Designing a minibinder against a nucleoside 2-deoxyribosyltransferase

The target was a bacterial nucleoside 2-deoxyribosyltransferase, an enzyme that transfers deoxyribose between nucleobases. Its site consisted mostly of loops, bordered by short stretches of helix, and the binder was a helical protein of 94 residues.

Target sequence: MTYIEALTEFDGPGSSVFLAGGISGTFDWQADVIARLADLPLAILNPRRRNFPMDDPSAAHAQIAWEFQHLQRATAVLFWFPPETLCPIALYELGGRAQIREQPLFVGTHPDYARKLDVEVQLKLARPEVAVVSTTEALAGQVRAWIAGWLKPQE

Starting binder: QKLTSEEVAEIKEELAEELLSGNLSLKEFVDEFFDLSRQYLKENPPGSAARARAYEELQENAIRIRRKIKKGLGDSKKGKAFEANFWYQARYFF

Structure prediction before any mutation:
Amino acid sequence: MTYIEALTEFDGPGSSVFLAGGISGTFDWQADVIARLADLPLAILNPRRRNFPMDDPSAAHAQIAWEFQHLQRATAVLFWFPPETLCPIALYELGGRAQIREQPLFVGTHPDYARKLDVEVQLKLARPEVAVVSTTEALAGQVRAWIAGWLKPQE
Amino acid sequence: QKLTSEEVAEIKEELAEELLSGNLSLKEFVDEFFDLSRQYLKENPPGSAARARAYEELQENAIRIRRKIKKGLGDSKKGKAFEANFWYQARYFF
């Protein structure tokens, strides 16, 4: 596994997965997913920077631009919706990525996510091949099966 | 011991005063501000009536504290960084 953070450009060969979604204060879902995929030959694109430069007034703009570019460049996008918050920017991003039918999507919602029904109904209509799962374990399992090639590529 | 919404607001006012007096960096302020918000939400779990009130109180508090800091920092480099980066970090809530 190759780990890439914002604002590092990803230009390597091979499969990549962009980790979309919010940050939960109670469960570090990104660390859980990363740990479950650590043995795979893929790049993880994480928009969260360990040392975000809070004193730089241009930092948010640069970060948002990097996220825009790498959501498009990634081989696949993975979304996790936690139960603690609405994560409105993740919903915004999912709306756009669902319309790009050739880009594989992996989508998980905790059972208590407030907008779970919206996510499930809209994805069923826009991307019926995407199975929405309810745990980060199942979500990472979908990525593993995709890399191993024993599931059909999601179109 | 659970914090009340009043205690959360008081701690955030203190964090804001520490930032404005130069005793906290922007990074320290933002990290502590949102860590406290997340802890308060954890203590008021999903599916409870208290959860809806907790979320509303956190939003109102964030708007008030943001106004105070913006007034104190003005159009300085630090003020511009606060405005852009506090809202970027708030993406879970607003």
């Amino acid at each position: 596994m190759t780990y890439i953070e914002a604002l590092t450009e990803f230009d390597g060969p091979g499969s990549s997965v962009f980790l979309a979604g919010g940050i939960s204060g109670t469960f570090d879902w990104q660390a859980d997913v990363i740990a479950r995929l650590a043995d795979l030959p893929l790049a993880i694109l994480n928009p969260r920077r360990r040392n975000f430069p809070m004193d730089d007034p241009s930092a948010a703009h640069a970060q948002i631009a990097w996220e825009f570019q790498h959501l498009q460049r990634a081989t696949a996008v993975l979304f996790w919706f936690p139960p603690e918050t609405l994560c409105p920017i993740a919903l915004y991003e999912l709306g756009g990525r669902a319309q790009i039918r050739e880009q594989p999507l992996f989508v998980g919602t905790h059972p208590d996510y407030a907008r779970k029904l919206d996510v499930e109904v809209q994805l069923k209509l826009a991307r019926p091949e995407v199975a929405v799962v309810s745990t980060t374990e199942a979500l990472a399992g979908q990525v593993r099966a995709w890399i191993a090639g024993w599931l059909k590529p999601q179109e | 011991q659970k914090l009340t919404s009043e205690e959360v607001a008081e701690i955030k006012e203190e964090l804001a005063e520490e930032l404005l007096s130069g005793n906290l960096s922007l990074k320290e302020f933002v990290d502590e501000f949102f860590d406290l918000s997340r802890q308060y939400l954890k203590e008021n779990p999903p599916g409870s009536a208290a959860r809806a009130r907790a979320y509303e109180e956190l939003q109102e508090n964030a708007i008030r504290i943001r106004r105070k800091i913006k007034k104190g920092l003005g159009d300085s480099k630090k003020g511009k960084a606060f405005e852009a980066n506090f809202w970027y970090q708030a993406r879970y809530f607003f």

In the starting model, binder helix 4 ran from target Pro57, past Phe52 and Met54, toward Glu67 and Thr85. Helix 2 also lay against target Met54, and helix 3 reached target Glu84. All structures were computed, and every binding outcome is a prediction from a modeled interface rather than a measurement. Mutations always refer to the binder, and each step was compared with the running best, initially the starting design.

Step 1, K77Y/Q89N/F93I, gave a predicted loss. In helix 4, Tyr77 still touched target Pro57, while the shorter Asn89 traded target Met54 for Phe52. Ile93 kept target Thr85 and added a backbone hydrogen bond to Leu86, so the contacts did not clearly explain the loss.

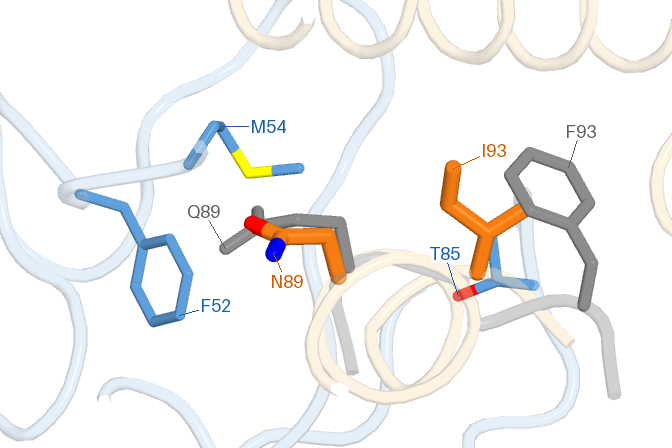
F93I and Q89N near target Phe52, Met54 and Thr85, with old side chains gray, new ones orange and target residues blue. Dashes in these pictures mark polar contacts in a single prediction; the text counts only contacts that most of the models share.

In step 2, L41V/Y92L/F94Y, predicted affinity decreased. Leu92 kept target Ile23 but lost Gly22, which the larger tyrosine had reached. Val41 in helix 2 and the terminal Tyr94 only grazed the target, as their predecessors had.

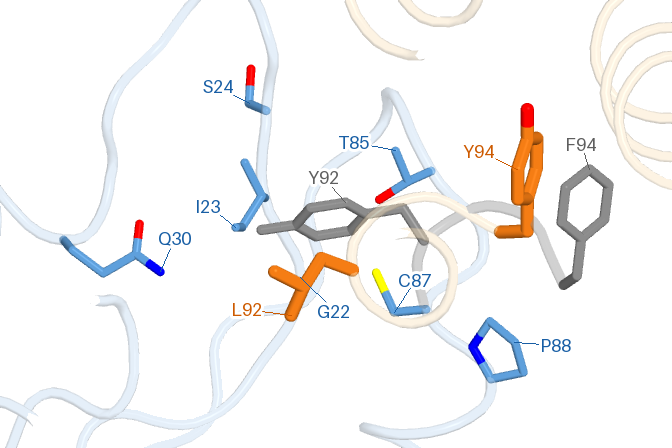
Y92L and F94Y near target Gly22, Ile23 and Pro88.

Step 3, A81V/Y92S/F93L, was predicted to bind far worse, and the complex could not be modeled reliably. Removing neighboring rings from target Gly22, Ile23 and Thr85 may have cost packing, and valine may have crowded Ala81's place beside target Asp55 and Pro57.

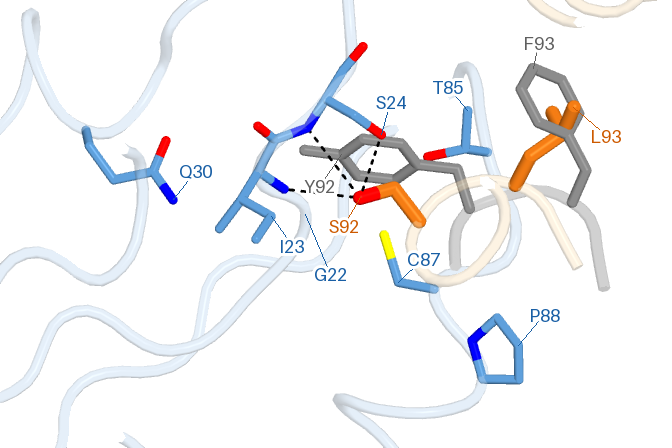
Y92S and F93L near target Gly22, Ile23 and Thr85.

V30P/Y88W/R91Y, step 4, brought a large predicted loss and no dependable binding geometry. In helix 4, Tyr88 had hydrogen-bonded to target Gln63 and Glu67, and Arg91 had formed salt bridges with target Glu67 and Glu93. Tryptophan lacks the hydroxyl, tyrosine lacks the charge, and proline could have distorted helix 2.

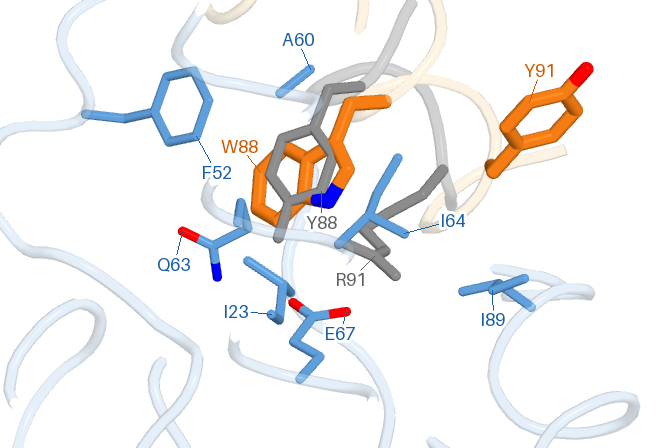
Y88W and R91Y near target Phe52, Gln63 and Glu67.

With R91I/Y92P in step 5, predicted affinity fell sharply, and the binder's placement became uncertain. Isoleucine could not replace the Arg91 salt bridges, and proline, lacking a backbone amide hydrogen, may have disrupted the end of helix 4.

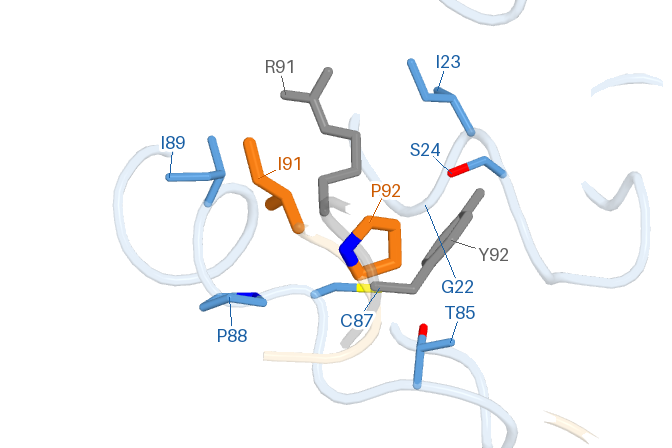
Y92P and R91I near target Gly22, Ile23 and Ile89.

Step 6 combined K27W/L41V/Y88E for a large predicted loss, again without a trustworthy complex. Glu88 removed a ring that had rested against target Phe52, Ala60 and Ile64, and plausibly put a repelling charge near target Glu67. Trp27 also added bulk where lysine had met target Met54.

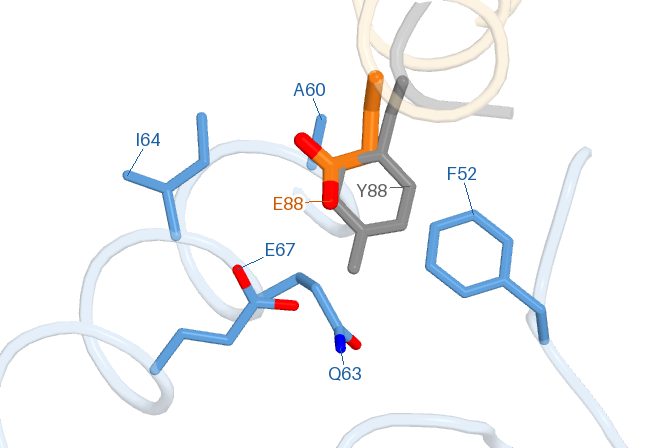
Y88E near target Phe52, Ile64 and Glu67.

Step 7, K77L/Y92N, left predicted affinity about the same. Leu77 kept target Pro57. Asn92 hydrogen-bonded to target Ser24 and the Ile23 backbone, while its own backbone bonded to target Thr85 and Cys87. These polar contacts may have compensated for the missing ring. The variant was not kept.

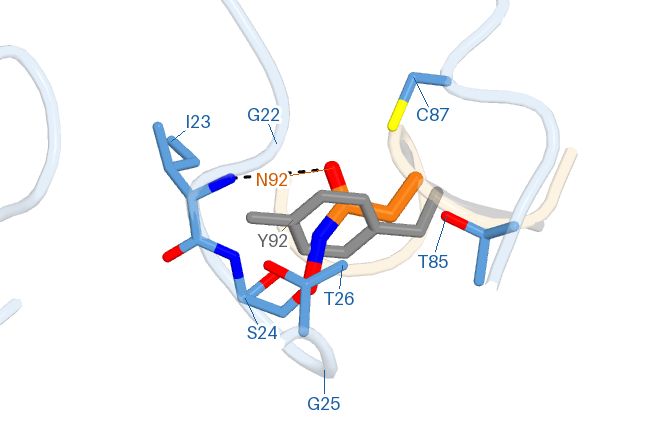
Y92N near target Ile23, Ser24, Thr85 and Cys87.

The step 8 variant, L26A/K27L/F93A, was predicted to bind worse. Ala26 and Leu27 in helix 2 still touched target Met54, but position 26 lost Asp55, and Ala93 only brushed target Thr85. Both alanines probably left surface uncovered. The starting design remained the running best.

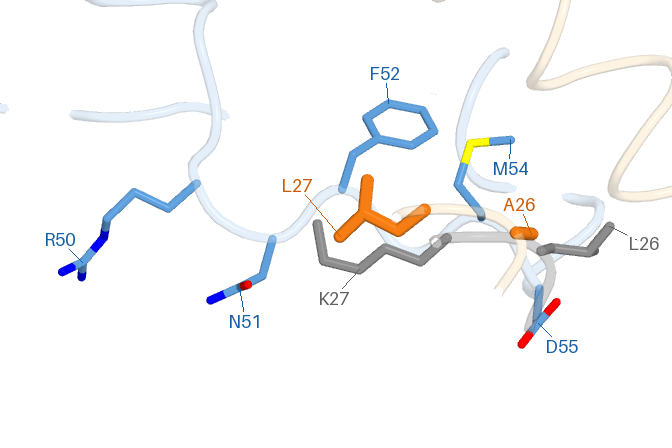
K27L and L26A near target Met54 and Asp55.

For K42E/N85L, step 9, the predicted loss was large, and no reliable arrangement emerged. Asn85 in helix 4 had hydrogen-bonded to the backbone of target Met54, Asp56 and Ala60, which a leucine side chain cannot do. Glu42 also reversed a charge that had lain against target Thr26.

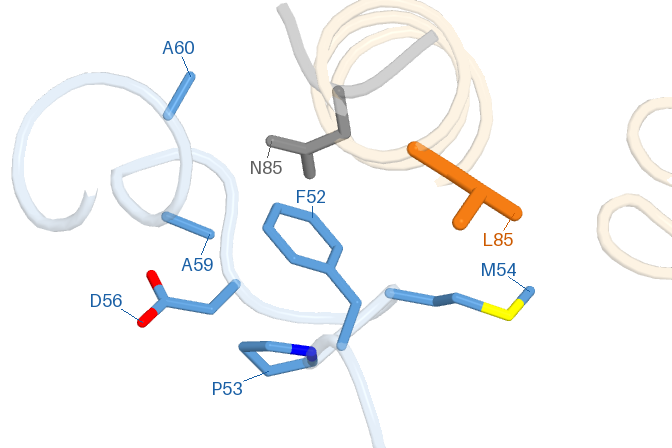
N85L near target Met54, Asp56 and Ala60.

Step 10, S76T/Q89F, produced a predicted gain. Loop position 76 had no lasting target contact before or after. Gln89 had touched only target Met54, whereas Phe89 met Ile23, Phe52 and Met54, a hydrophobic group well suited to a ring, and its backbone hydrogen-bonded to target Ser24. Binder Tyr92 gained a hydrogen bond to target Glu67, and binder Phe93 a backbone bond to target Leu86. Neither mutation was tested alone, and the pair became the running best.

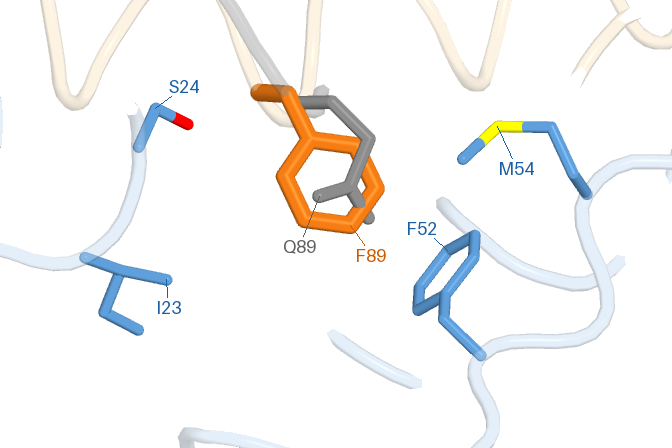
Q89F near target Ile23, Ser24, Phe52 and Met54.

Predicted affinity decreased steeply in step 11, with F89W/R91K/F93Y. Trp89 kept the hydrophobic contacts but lost the bond to target Ser24. Lys91 kept the salt bridge to target Glu67 but lost Ile64 and the backbone bond to Ile89. Tyr93 retained only target Thr85. Even conservative substitutions, taken together, seemed to disturb the fit.

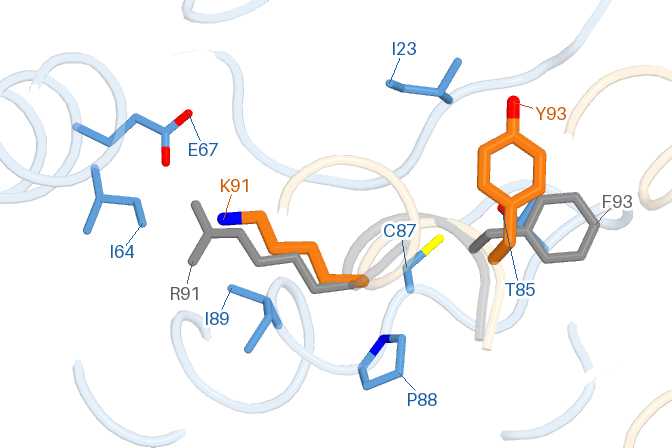
R91K and F93Y near target Ile64, Glu67, Thr85 and Ile89.

Step 12, A81R/Y88H/Y92N, was predicted to bind much worse, with no credible model of the complex. Histidine may have been too short to reproduce Tyr88's hydrogen bonds, and arginine too bulky beside target Pro57. Asn92 had been tolerated earlier, but here it replaced a tyrosine that had since gained a bond to target Glu67.

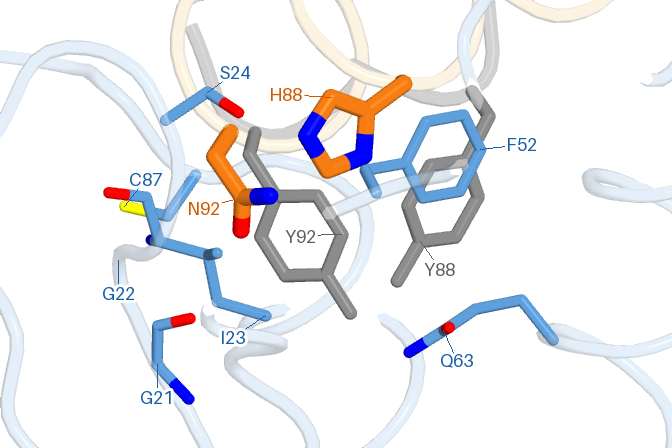
Y92N and Y88H near target Ile23, Phe52 and Gln63.

In step 13, R38A/K42R/K80R increased predicted affinity. Ala38 in helix 2 still touched target Gly25, and Arg80 in helix 4 kept target Pro57. Lys42 by then had no persistent contact, and Arg42 only grazed target Gly25 and Glu84. These small differences did not explain the gain. All three mutations were carried forward.

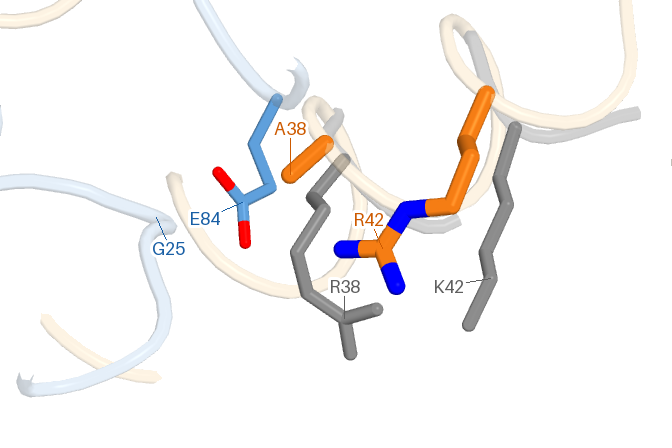
R38A and K42R near target Gly25 and Glu84.

A large predicted loss followed F34L/F93I/F94E in step 14. Both Phe34 and Phe93 had rested against target Ser24, which their smaller replacements only skimmed. Position 93 also lost its backbone bonds to target Leu86 and Cys87, and Glu94 made no stable contact. The rings may have been helping to seat the binder between these loops.

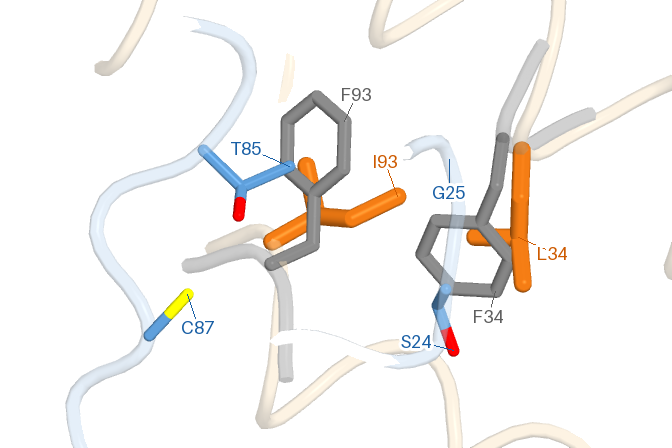
F93I and F34L near target Ser24, Thr85 and Cys87.

Step 15, F89R/F93Y, greatly decreased predicted affinity. Arg89 kept only target Met54, giving up Ile23, Phe52 and the bond to Ser24, consistent with a charged group suiting this hydrophobic patch poorly. Tyr93 again touched only target Thr85.

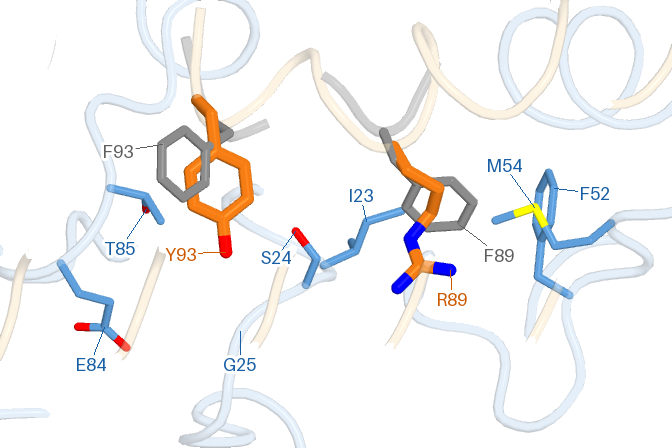
F93Y and F89R near target Ile23, Phe52, Met54 and Thr85.

L41I/Y55F/E60K, step 16, was predicted to bind better. Ile41 settled against target Glu84, which leucine had only grazed. In helix 3, Phe55 extended tyrosine's contact with target Leu86 to Glu84 and Thr85, perhaps fitting closer without the hydroxyl. Binder Arg42 now formed a salt bridge with target Glu84. Lys60, like Glu60, had no lasting contact, although the charge reversal might have suited the acidic target. The set became the running best.

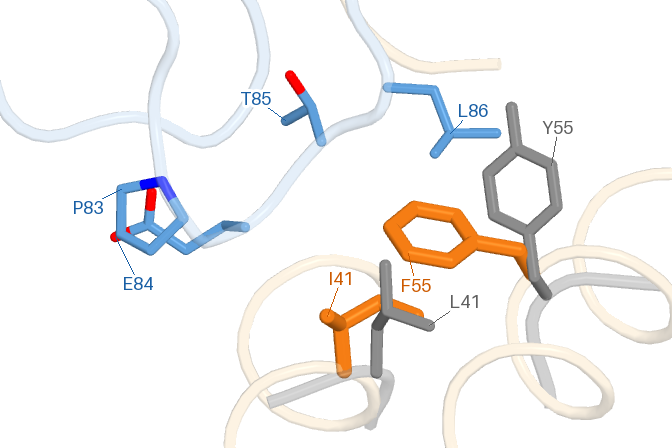
Y55F and L41I near target Glu84, Thr85 and Leu86.

Step 17, K27R/F55L/F93L, gave a large predicted loss. Arg27 gained a hydrogen bond to the backbone of target Phe52, but Leu55 lost steady contact with the target and Leu93 kept only target Thr85. The salt bridge from binder Arg42 also disappeared, suggesting that the smaller side chains had loosened this side of the interface.

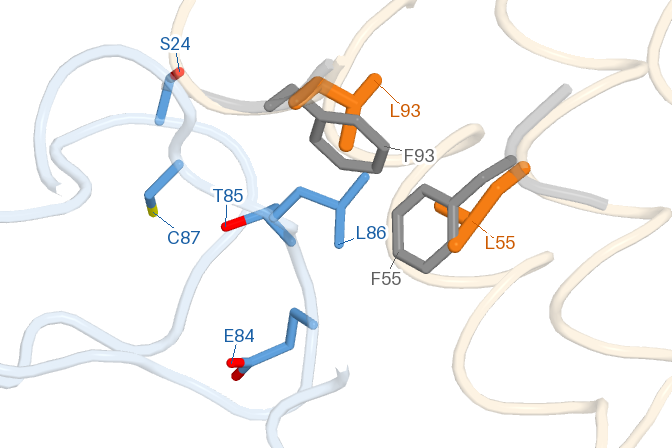
F93L and F55L near target Ser24, Glu84, Thr85 and Leu86.

The overall best was the step 16 design, carrying R38A/L41I/K42R/Y55F/E60K/S76T/K80R/Q89F. It was predicted to bind far better than the start, with a confidently modeled interface.

Final binder: QKLTSEEVAEIKEELAEELLSGNLSLKEFVDEFFDLSAQYIRENPPGSAARARAFEELQKNAIRIRRKIKKGLGDTKKGRAFEANFWYFARYFF

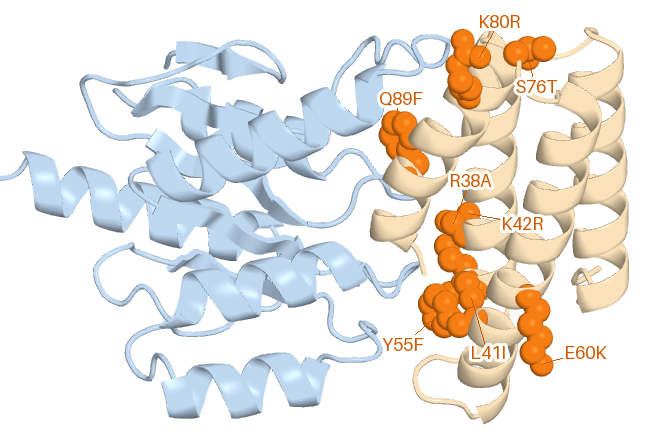
The final complex, with the target pale blue, the binder pale orange and side chains that differ from the start as orange spheres.

Because mutations came in groups, the preferences of single positions remained inferences. The predictions favored an interface carried by binder helix 4: Asn85 bonding to the backbone of target Met54, Asp56 and Ala60, Tyr88 reaching target Gln63 and Glu67, and Arg91 pairing with target Glu67. They favored phenylalanine at binder position 89 against target Ile23, Phe52 and Met54, and at 93 between target Ser24 and Thr85. Position 92 accepted tyrosine or, in one background, asparagine, both able to form side-chain hydrogen bonds.

Around this core, the predictions favored binder Phe34 against target Ser24, Leu26 and Val30 against target Met54, and a small Ala81 beside target Pro57. The target loop from Glu84 to Leu86 was best met by binder Ile41, Phe55 and a positive Arg42. They disfavored sets that put proline in the binder's helices, acid at 42 or 88, or charge at 89, and those that replaced Asn85, Tyr88, Arg91 or Phe93, even with a similar side chain.